The target was the DIX domain of mouse Axin-1: CDSIVVAYYFCGEPIPYRTLVRGRAVTLGQFKELLTKKGSYRYYFKKVSDEFDCGVVFEEVREDEAVLPVFEEKIIGKVEKVD

The starting binder was an antibody Fv: VH: EVQLVESGGGLVQPGGSLRLSCAASGFTVKLYAMNWVRQAPGKGLEWVGEILQDGGVPTTHYAESVKGRFTISRDDSKNSLYLQMNSLKTEDTAVYYCARIPLGNVGHPKSENNESPWGQGTTVTVSS VL: DIVMTQTPLSLSVTPGQPASISCKSSQSLLFENEFTLLNWVLQKPGQSPQRLIYEASIRASGVPDRFSGSGSGTDFTLKISRVEAEDVGVYYCMQLLSLPTFGQGTKLEIK

This is the structural model for those sequences.
């Protein structure tokens, strides 16, 4: 019964791509299935960070089995191409 | 080309058990919500249940009509899912389909892998 | 628990003429003020179901332009601008907001 909004900015594009994933938590492997352009990318996700006062960071996630950070009930990603 | 193939249907008496299989190719089944849907002879489609990957944890949900009697499972090494049907009733007689049913997408247009394959179905007949 | 009601349950159409199928849900299918979680599915004779429309109005890949979906909230419509022989089958609306449920189906025939 639960779905989560996943939004991501692709390679500096200003308008994010948005979709729904069934469930409450999403792994990096699941997120990668949303991308139609395969390639070498780095993946960053918005989260609240206690390392900075009132901080928000984009944390890099590298492992396909890792659960993605959730920010304000959404997964907000940034996909960057590796040179 | 994504494909789903069901198997394991047959004739079984009321109270019996049967296990259906669904083999997937062209995609990794554990990364998607997967569904079982059935269709009784001459009737419409009825959702049976789902298995999804909820943050790395397999999670299942069932229609009320089958809850407690049917169990969905997945074998990642075979890229397959299963429907274990116990305490079968004559009203469980149907063609059973497995399906990937994506929710949707909005925002900046981009080509996404948004295919929605259904298998060919396997027939279960529950009769004395 | 979301009940999906289709009308008509059967429809006979002369080739080249339009067809329209209605679907009503017992509650709004809008998720997060953004996603309308309504699909249309076609089952042709002797075949497995196939998705035609998702999010109420977006055609699936390979679906001809003559198919269109519209509606919001609880009232949805599938239209075929010019029915062709290959369009014969049973059309189902399906909600995905909660545990999926289907309408009763609308059988389209050529007269």
């Amino acid at each position: 019964c639960d779905s989560i909004v996943v939004a991501y900015y692709f390679c500096g594009e200003p308008i994010p791509y948005r979709t729904l994933v069934r469930g409450r938590a999403v792994t990096l492997g699941q997120f990668k299935e949303l991308l139609t352009k395969k390639g070498s990318y780095r993946y960053y996700f918005k989260k609240v960070s206690d390392e900075f006062d009132c901080g928000v960071v984009f944390e890099e996630v590298r492992e396909d089995e890792a659960v993605l950070p959730v920010f304000e009930e959404k997964i907000i990603g940034k996909v960057e191409k590796v040179d | 080309e994504v494909q789903l193939v069901e198997s394991g249907g047959g004739l079984v008496q009321p109270g019996g058990s049967l296990r259906l299989s669904c083999a997937a190719s062209g995609f990794t089944v554990k990364l998607y919500a997967m569904n079982w849907v059935r269709q009784a002879p001459g009737k419409g489609l009825e959702w049976v249940g789902e298995i999804l990957q909820d943050g790395g944890v397999p999670t299942t949900h069932y229609a009320e009509s089958v809850k407690g009697r049917f169990t969905i499972s997945r074998d990642d090494s075979k890229n397959s899912l299963y429907l274990q049907m116990n305490s079968l009733k004559t009203e469980d007689t149907a063609v059973y389909y497995c399906a990937r049913i994506p929710l949707g997408n909005v925002g900046h247009p981009k080509s996404e892998n948004n295919e929605s394959p259904w298998g060919q179905g396997t027939t279960v007949t529950v009769s004395s | 628990d979301i009940v999906m009601t289709q009308t008509p349950l059967s429809l006979s159409v002369t080739p080249g003429q339009p067809a329209s199928i209605s679907c009503k849900s017992s509650q709004s299918l809008l998720f997060e003020n953004e996603f309308t979680l309504l699909n249309w599915v076609l089952q042709k004779p002797g075949q497995s179901p196939q998705r035609l429309i998702y999010e109420a109005s977006i055609r699936a890949s390979g679906v001809p332009d003559r198919f269109s979906g519209s509606g919001s909230g609880t009232d949805f419509t599938l239209k075929i601008s010019r029915v062709e022989a290959e369009d014969v089958g049973v059309y189902y609306c399906m909600q995905l907001l909660s545990l999926p449920t289907f309408g009763q189906g609308t059988k389209l025939e050529i007269k």

The site centred on the target strand from Arg18 to Arg22, the loop after it, and the helix bearing Gln30 and Glu33. VH reached the helix, the loop and Arg22, while VL covered Arg18 and Leu20. Binder residues are marked VH or VL, unmarked residues are the target's, and numbering is sequential along each chain. All structures and binding outcomes were computed predictions, not measurements.

The first mutant, VH His108→Asp + VH Glu112→Gly, was predicted to bind about as strongly as the starting baseline. In CDR-H3, the histidine had rested against Ile15 and Tyr17, whereas the aspartate lay against Thr36. VH position 112 made no lasting contact either way. One contact apparently stood in for another, and neither edit was kept.

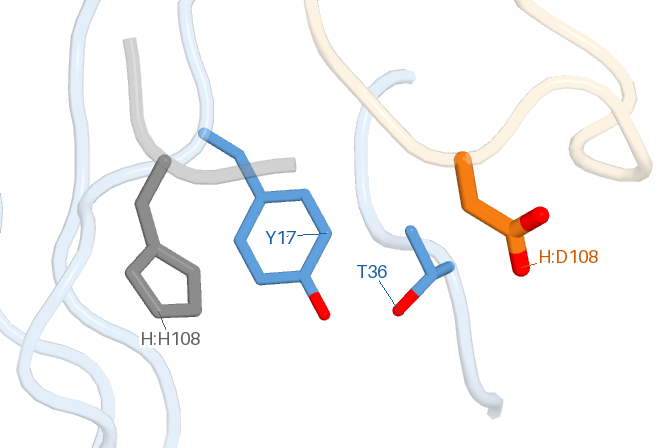
VH His108→Asp near Tyr17 and Thr36, with the old binder laid onto the new pose, the old side chain gray, the new one orange and target residues blue. Each close-up shows one of several predicted models, with close polar atoms joined by dashes; the text follows the consensus of the predictions, so the two can differ.

With VH Asp54→Ile + VL Glu32→Trp, the predicted grip was far looser than before. The CDR-H2 aspartate had touched Gly23 and hydrogen-bonded to the backbone of Arg24 and Ala25, while the CDR-L1 glutamate lay against Val5. An isoleucine side chain cannot make those bonds, but the mutant could not be placed reliably on the target, and neither edit could be blamed alone. The baseline stayed.

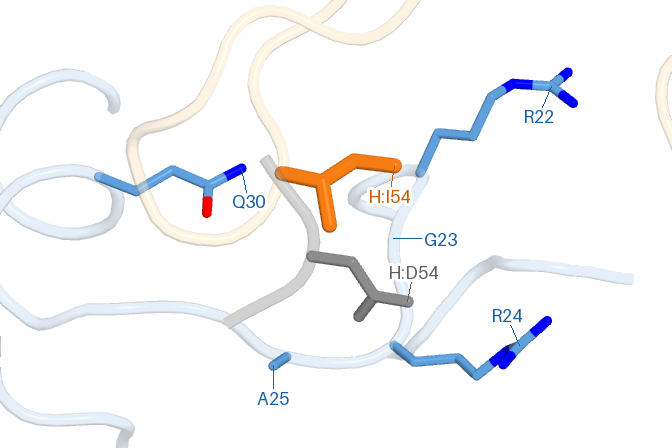
VH Asp54→Ile, shown with Arg22, Gly23, Arg24, Ala25 and Gln30.

VH Leu31→Tyr + VH Gln53→Asn made the Fv a stronger predicted binder. The tyrosine covered Gly29, Gln30 and Glu33, as the leucine had. The shorter asparagine still leaned on Gln30, although the backbone hydrogen bond from that position was lost. Elsewhere, VL Glu32 gained a salt bridge to Lys74. A broad ring may suit the flat patch of helix around Gly29, but the edits were not separated. Both entered the baseline.

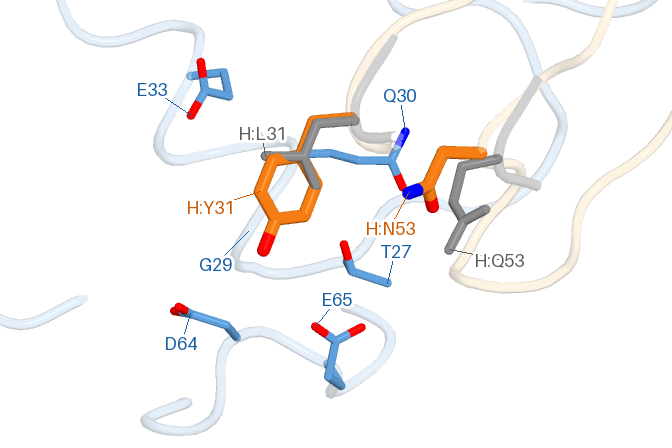
VH Leu31→Tyr + VH Gln53→Asn, shown with Thr27, Gly29, Gln30, Glu33, Asp64 and Glu65.

For VH Leu103→Trp + VL Leu97→Phe, the modelled interface was about as good as the baseline's. VH Leu103 had spanned Leu20 and Arg22. The tryptophan kept only Arg22, while its neighbours VH Gly104 and VH Asn105 gained main-chain hydrogen bonds with the strand, perhaps in compensation. VL position 97 lost only a glancing contact with Cys1. Neither edit was retained.

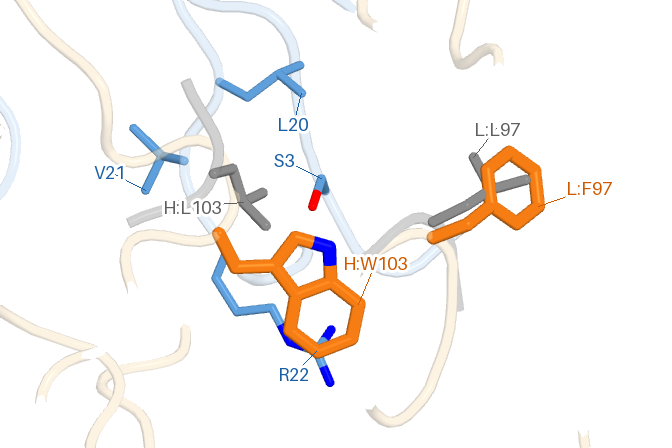
VH Leu103→Trp + VL Leu97→Phe, shown with Ser3, Leu20, Val21 and Arg22.

When VH Gly55→Tyr was applied, predicted binding fell sharply. The glycine backbone had hydrogen-bonded to Ala25 and Gln30, but the tyrosine found no stable partner. The pose shifted, taking VH Asn53 off Gln30 and breaking the bond from VH Asp54 to Arg24. This close backbone approach probably left no room for a large side chain, so the glycine stayed.

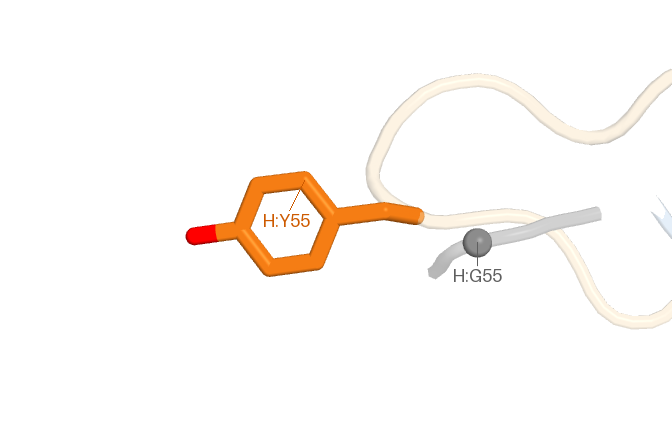
VH Gly55→Tyr, with the old binder laid onto the new pose and no target residue near enough to draw.

Judged against the baseline, VH Tyr32→Lys diminished predicted binding. The tyrosine had both packed against Glu33 and hydrogen-bonded to it. Lysine offered a salt bridge instead, and contacts elsewhere rearranged, with VH Leu103 leaving Arg22. A flexible charge pair evidently did not repay the loss of the ring, and the edit was dropped.

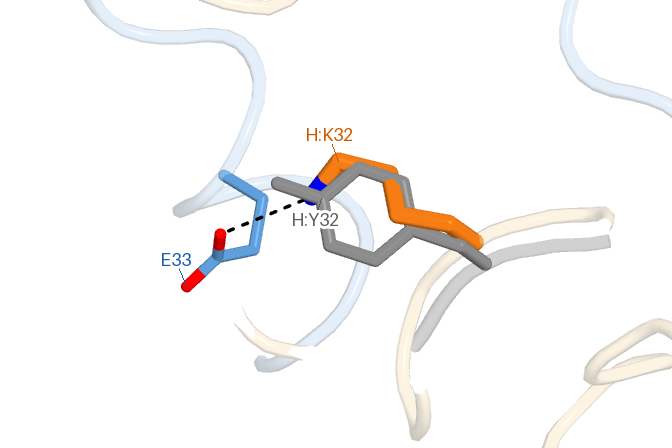
VH Tyr32→Lys beside Glu33.

The VH His108→Asp + VL Glu32→Asp mutant was predicted to bind about as well as the baseline. The histidine, which in this baseline sat among Tyr8, Phe10 and Tyr17 and hydrogen-bonded to Tyr8, again gave way to an aspartate against Thr36. That suggested its aromatic contacts were dispensable. The shorter VL acid preserved both the Val5 contact and the Lys74 salt bridge. Neither edit went forward.

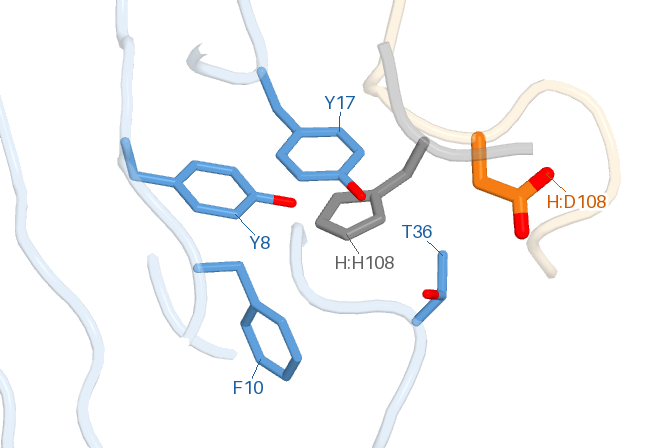
VH His108→Asp, shown with Tyr8, Phe10, Tyr17 and Thr36.

The VH Gly104→Ala mutant's computed grip was slightly tighter than before. A backbone hydrogen bond to Thr19 gave way to packing against Leu20, and VL Glu32 lost its salt bridge to Lys74. The added methyl group plausibly helped cover the hydrophobic Leu20 side chain. The alanine joined the baseline.

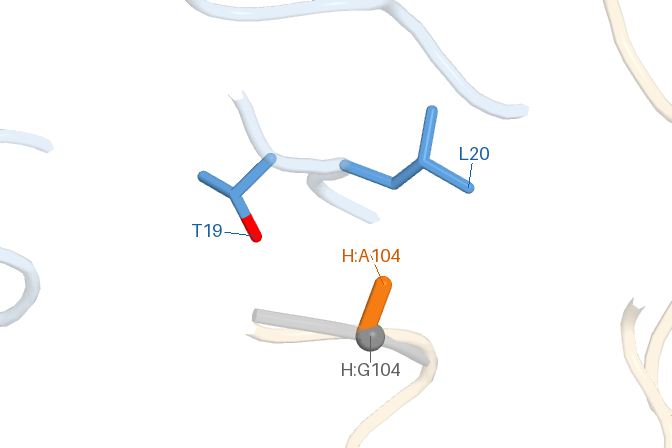
VH Gly104→Ala beside Thr19 and Leu20.

VL Pro100→Tyr left the Fv neither clearly stronger nor weaker as a predicted binder. The CDR-L3 proline had made no persistent contact, and even the much larger tyrosine only grazed Arg22. The position seemed too peripheral to contribute much, and the proline remained.

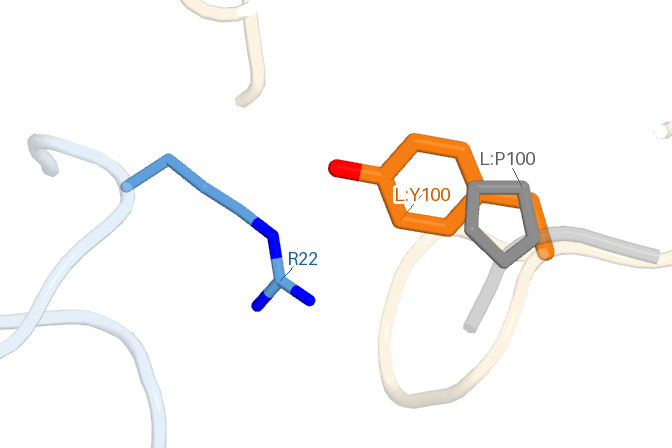
VL Pro100→Tyr near Arg22.

With VH Leu52→Asp + VH Val106→Leu, the modelled interface roughly equalled the baseline's. The aspartate lay against Arg22 as the leucine had, forming no salt bridge despite the complementary charge. VH position 106 went from brushing Tyr17 and Thr19 to brushing Thr19, Glu33 and Leu34. VH Ala104 lost its Leu20 contact without evident net cost. The baseline was unchanged.

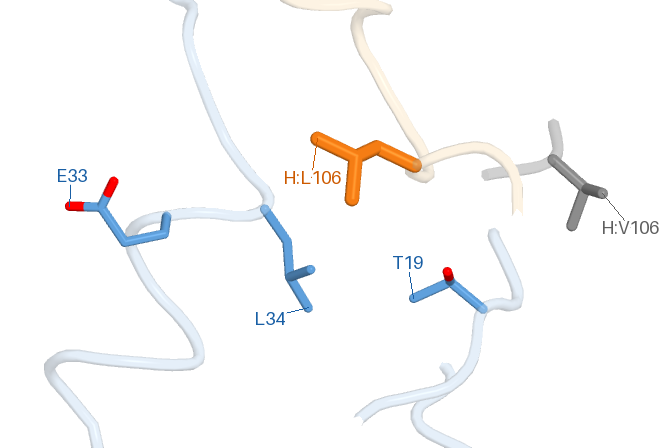
VH Val106→Leu near Thr19, Glu33 and Leu34, with the old binder laid onto the new pose.

On applying VH Leu52→Gln + VH Asp54→Trp, predicted binding dropped steeply. The glutamine kept the Arg22 contact and added a hydrogen bond to the Gly23 backbone. The tryptophan spread over Asp2, Gly23 and Arg24 but gave up the aspartate's bond to the Arg24 backbone. Both mutants lacking VH Asp54 had now fared badly, suggesting that this loop preferred a small hydrogen-bond acceptor to hydrophobic bulk, although each carried a second edit. The pair was discarded.

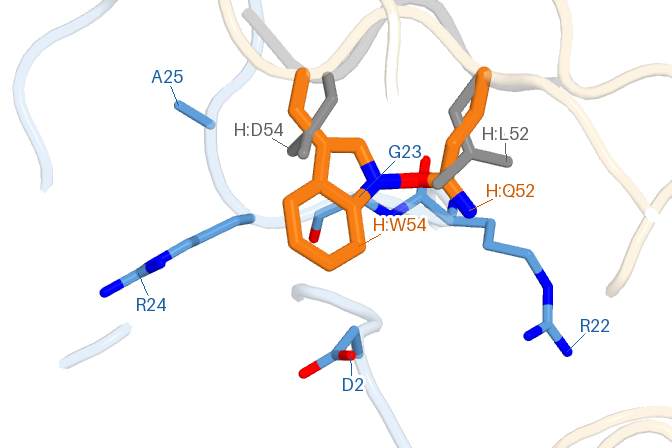
VH Leu52→Gln + VH Asp54→Trp, shown with Asp2 and Arg22 through Ala25.

Relative to the baseline, VH Glu50→Trp + VL Phe35→Ser greatly diminished predicted binding. The tryptophan touched Cys1 and Arg22 but could not replace the glutamate's salt bridge to Arg22. The phenylalanine had covered Val5, Arg18, Thr19 and Leu20, whereas serine made only a hydrogen bond to Arg18. Either loss, or both, could have been responsible, and neither edit was kept.

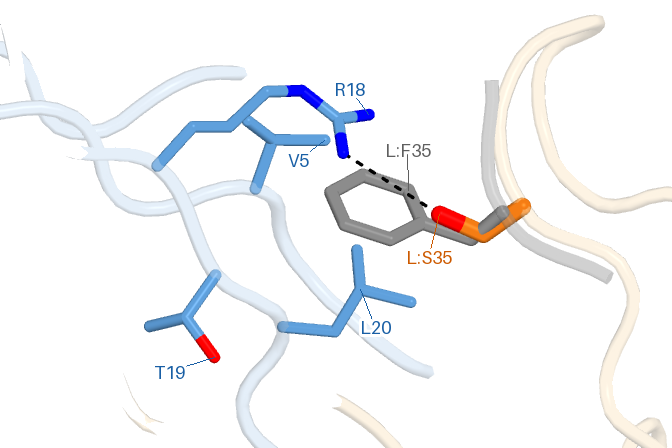
VL Phe35→Ser, shown with Val5, Arg18, Thr19 and Leu20.

VH Leu103→Trp, this time alone, was predicted to bind more weakly than the baseline. Here the tryptophan held Leu20 and lost Arg22, so in neither setting did it span both as leucine did. The earlier, neutral mutant also had VH Gly104 and VL Phe97, and the glycine may have let the loop compensate. The leucine stayed.

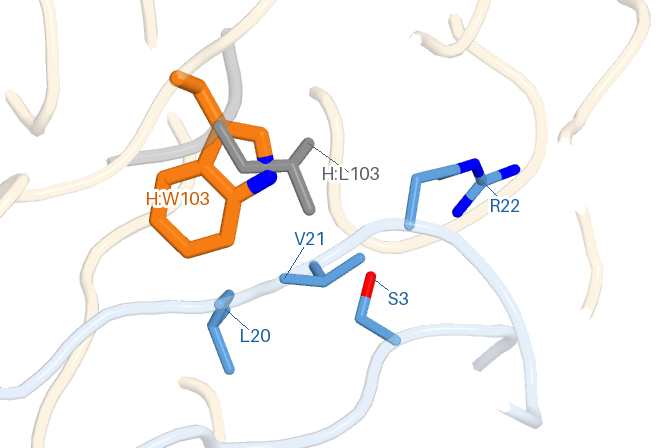
VH Leu103→Trp, shown with Ser3, Leu20, Val21 and Arg22.

The VH Asn105→Leu mutant's predicted grip was about the same as before. The asparagine had only skimmed Thr19, whereas the leucine nestled against Leu20 and Arg22 and made a main-chain hydrogen bond with Leu20. Losses elsewhere, including VH Tyr31 against Glu33 and VH Glu50's packing against Arg22, may have cancelled the gain. The edit was not adopted.

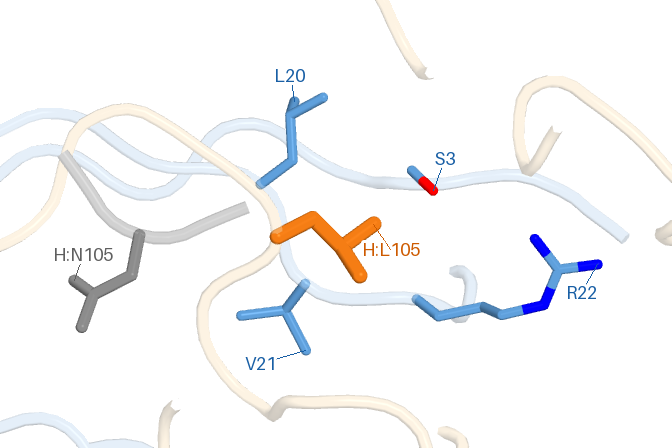
VH Asn105→Leu near Ser3, Leu20, Val21 and Arg22, with the old binder laid onto the new pose.

VH Tyr32→Phe + VH Asn105→Gly rendered the Fv a slightly stronger predicted binder. Phenylalanine kept the ring against Glu33 without the hydroxyl's hydrogen bond, and VH Asn113 gained a bond to that glutamate. The glycine turned a marginal contact with Thr19 into a backbone hydrogen bond. The credit could not be divided, and both edits were kept.

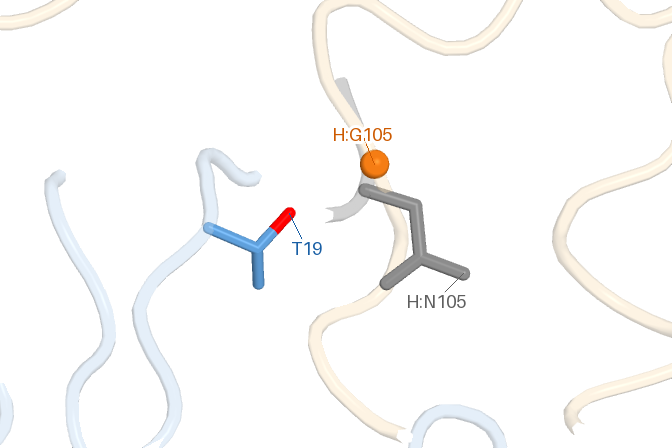
VH Asn105→Gly beside Thr19.

The best design therefore carried VH Leu31→Tyr + VH Tyr32→Phe + VH Gln53→Asn + VH Gly104→Ala + VH Asn105→Gly. Its interface was modelled with confidence, and it was predicted to bind far better than the start: VH: EVQLVESGGGLVQPGGSLRLSCAASGFTVKYFAMNWVRQAPGKGLEWVGEILNDGGVPTTHYAESVKGRFTISRDDSKNSLYLQMNSLKTEDTAVYYCARIPLAGVGHPKSENNESPWGQGTTVTVSS VL: DIVMTQTPLSLSVTPGQPASISCKSSQSLLFENEFTLLNWVLQKPGQSPQRLIYEASIRASGVPDRFSGSGSGTDFTLKISRVEAEDVGVYYCMQLLSLPTFGQGTKLEIK

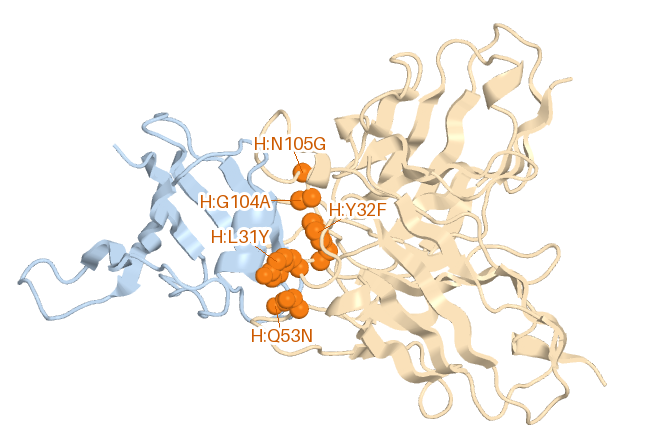
The whole final complex, with the target pale blue, the binder pale orange and side chains that differ from the start as orange spheres.

Against the target helix, the predictions favored aromatic rings at VH positions 31 and 32, with packing on Glu33 apparently worth more than an opposite charge. At the target loop, they favored small residues that hydrogen-bond to backbone, namely VH Asp54 and VH Gly55, with VH Asn53 alongside on Gln30. Along the strand, they favored VH Leu103 spanning Leu20 and Arg22, followed by a compact VH Ala104 and, less certainly, VH Gly105. Paired edits also argued for keeping an acid at VH position 50 against Arg22 and a ring at VL position 35 over Arg18 to Leu20.

The clearest things to avoid were bulk at VH position 55 and probably 54, lysine at VH position 32, and tryptophan alone at VH position 103. Edits at VH positions 106, 108 and 112 and VL position 100 made little predicted difference.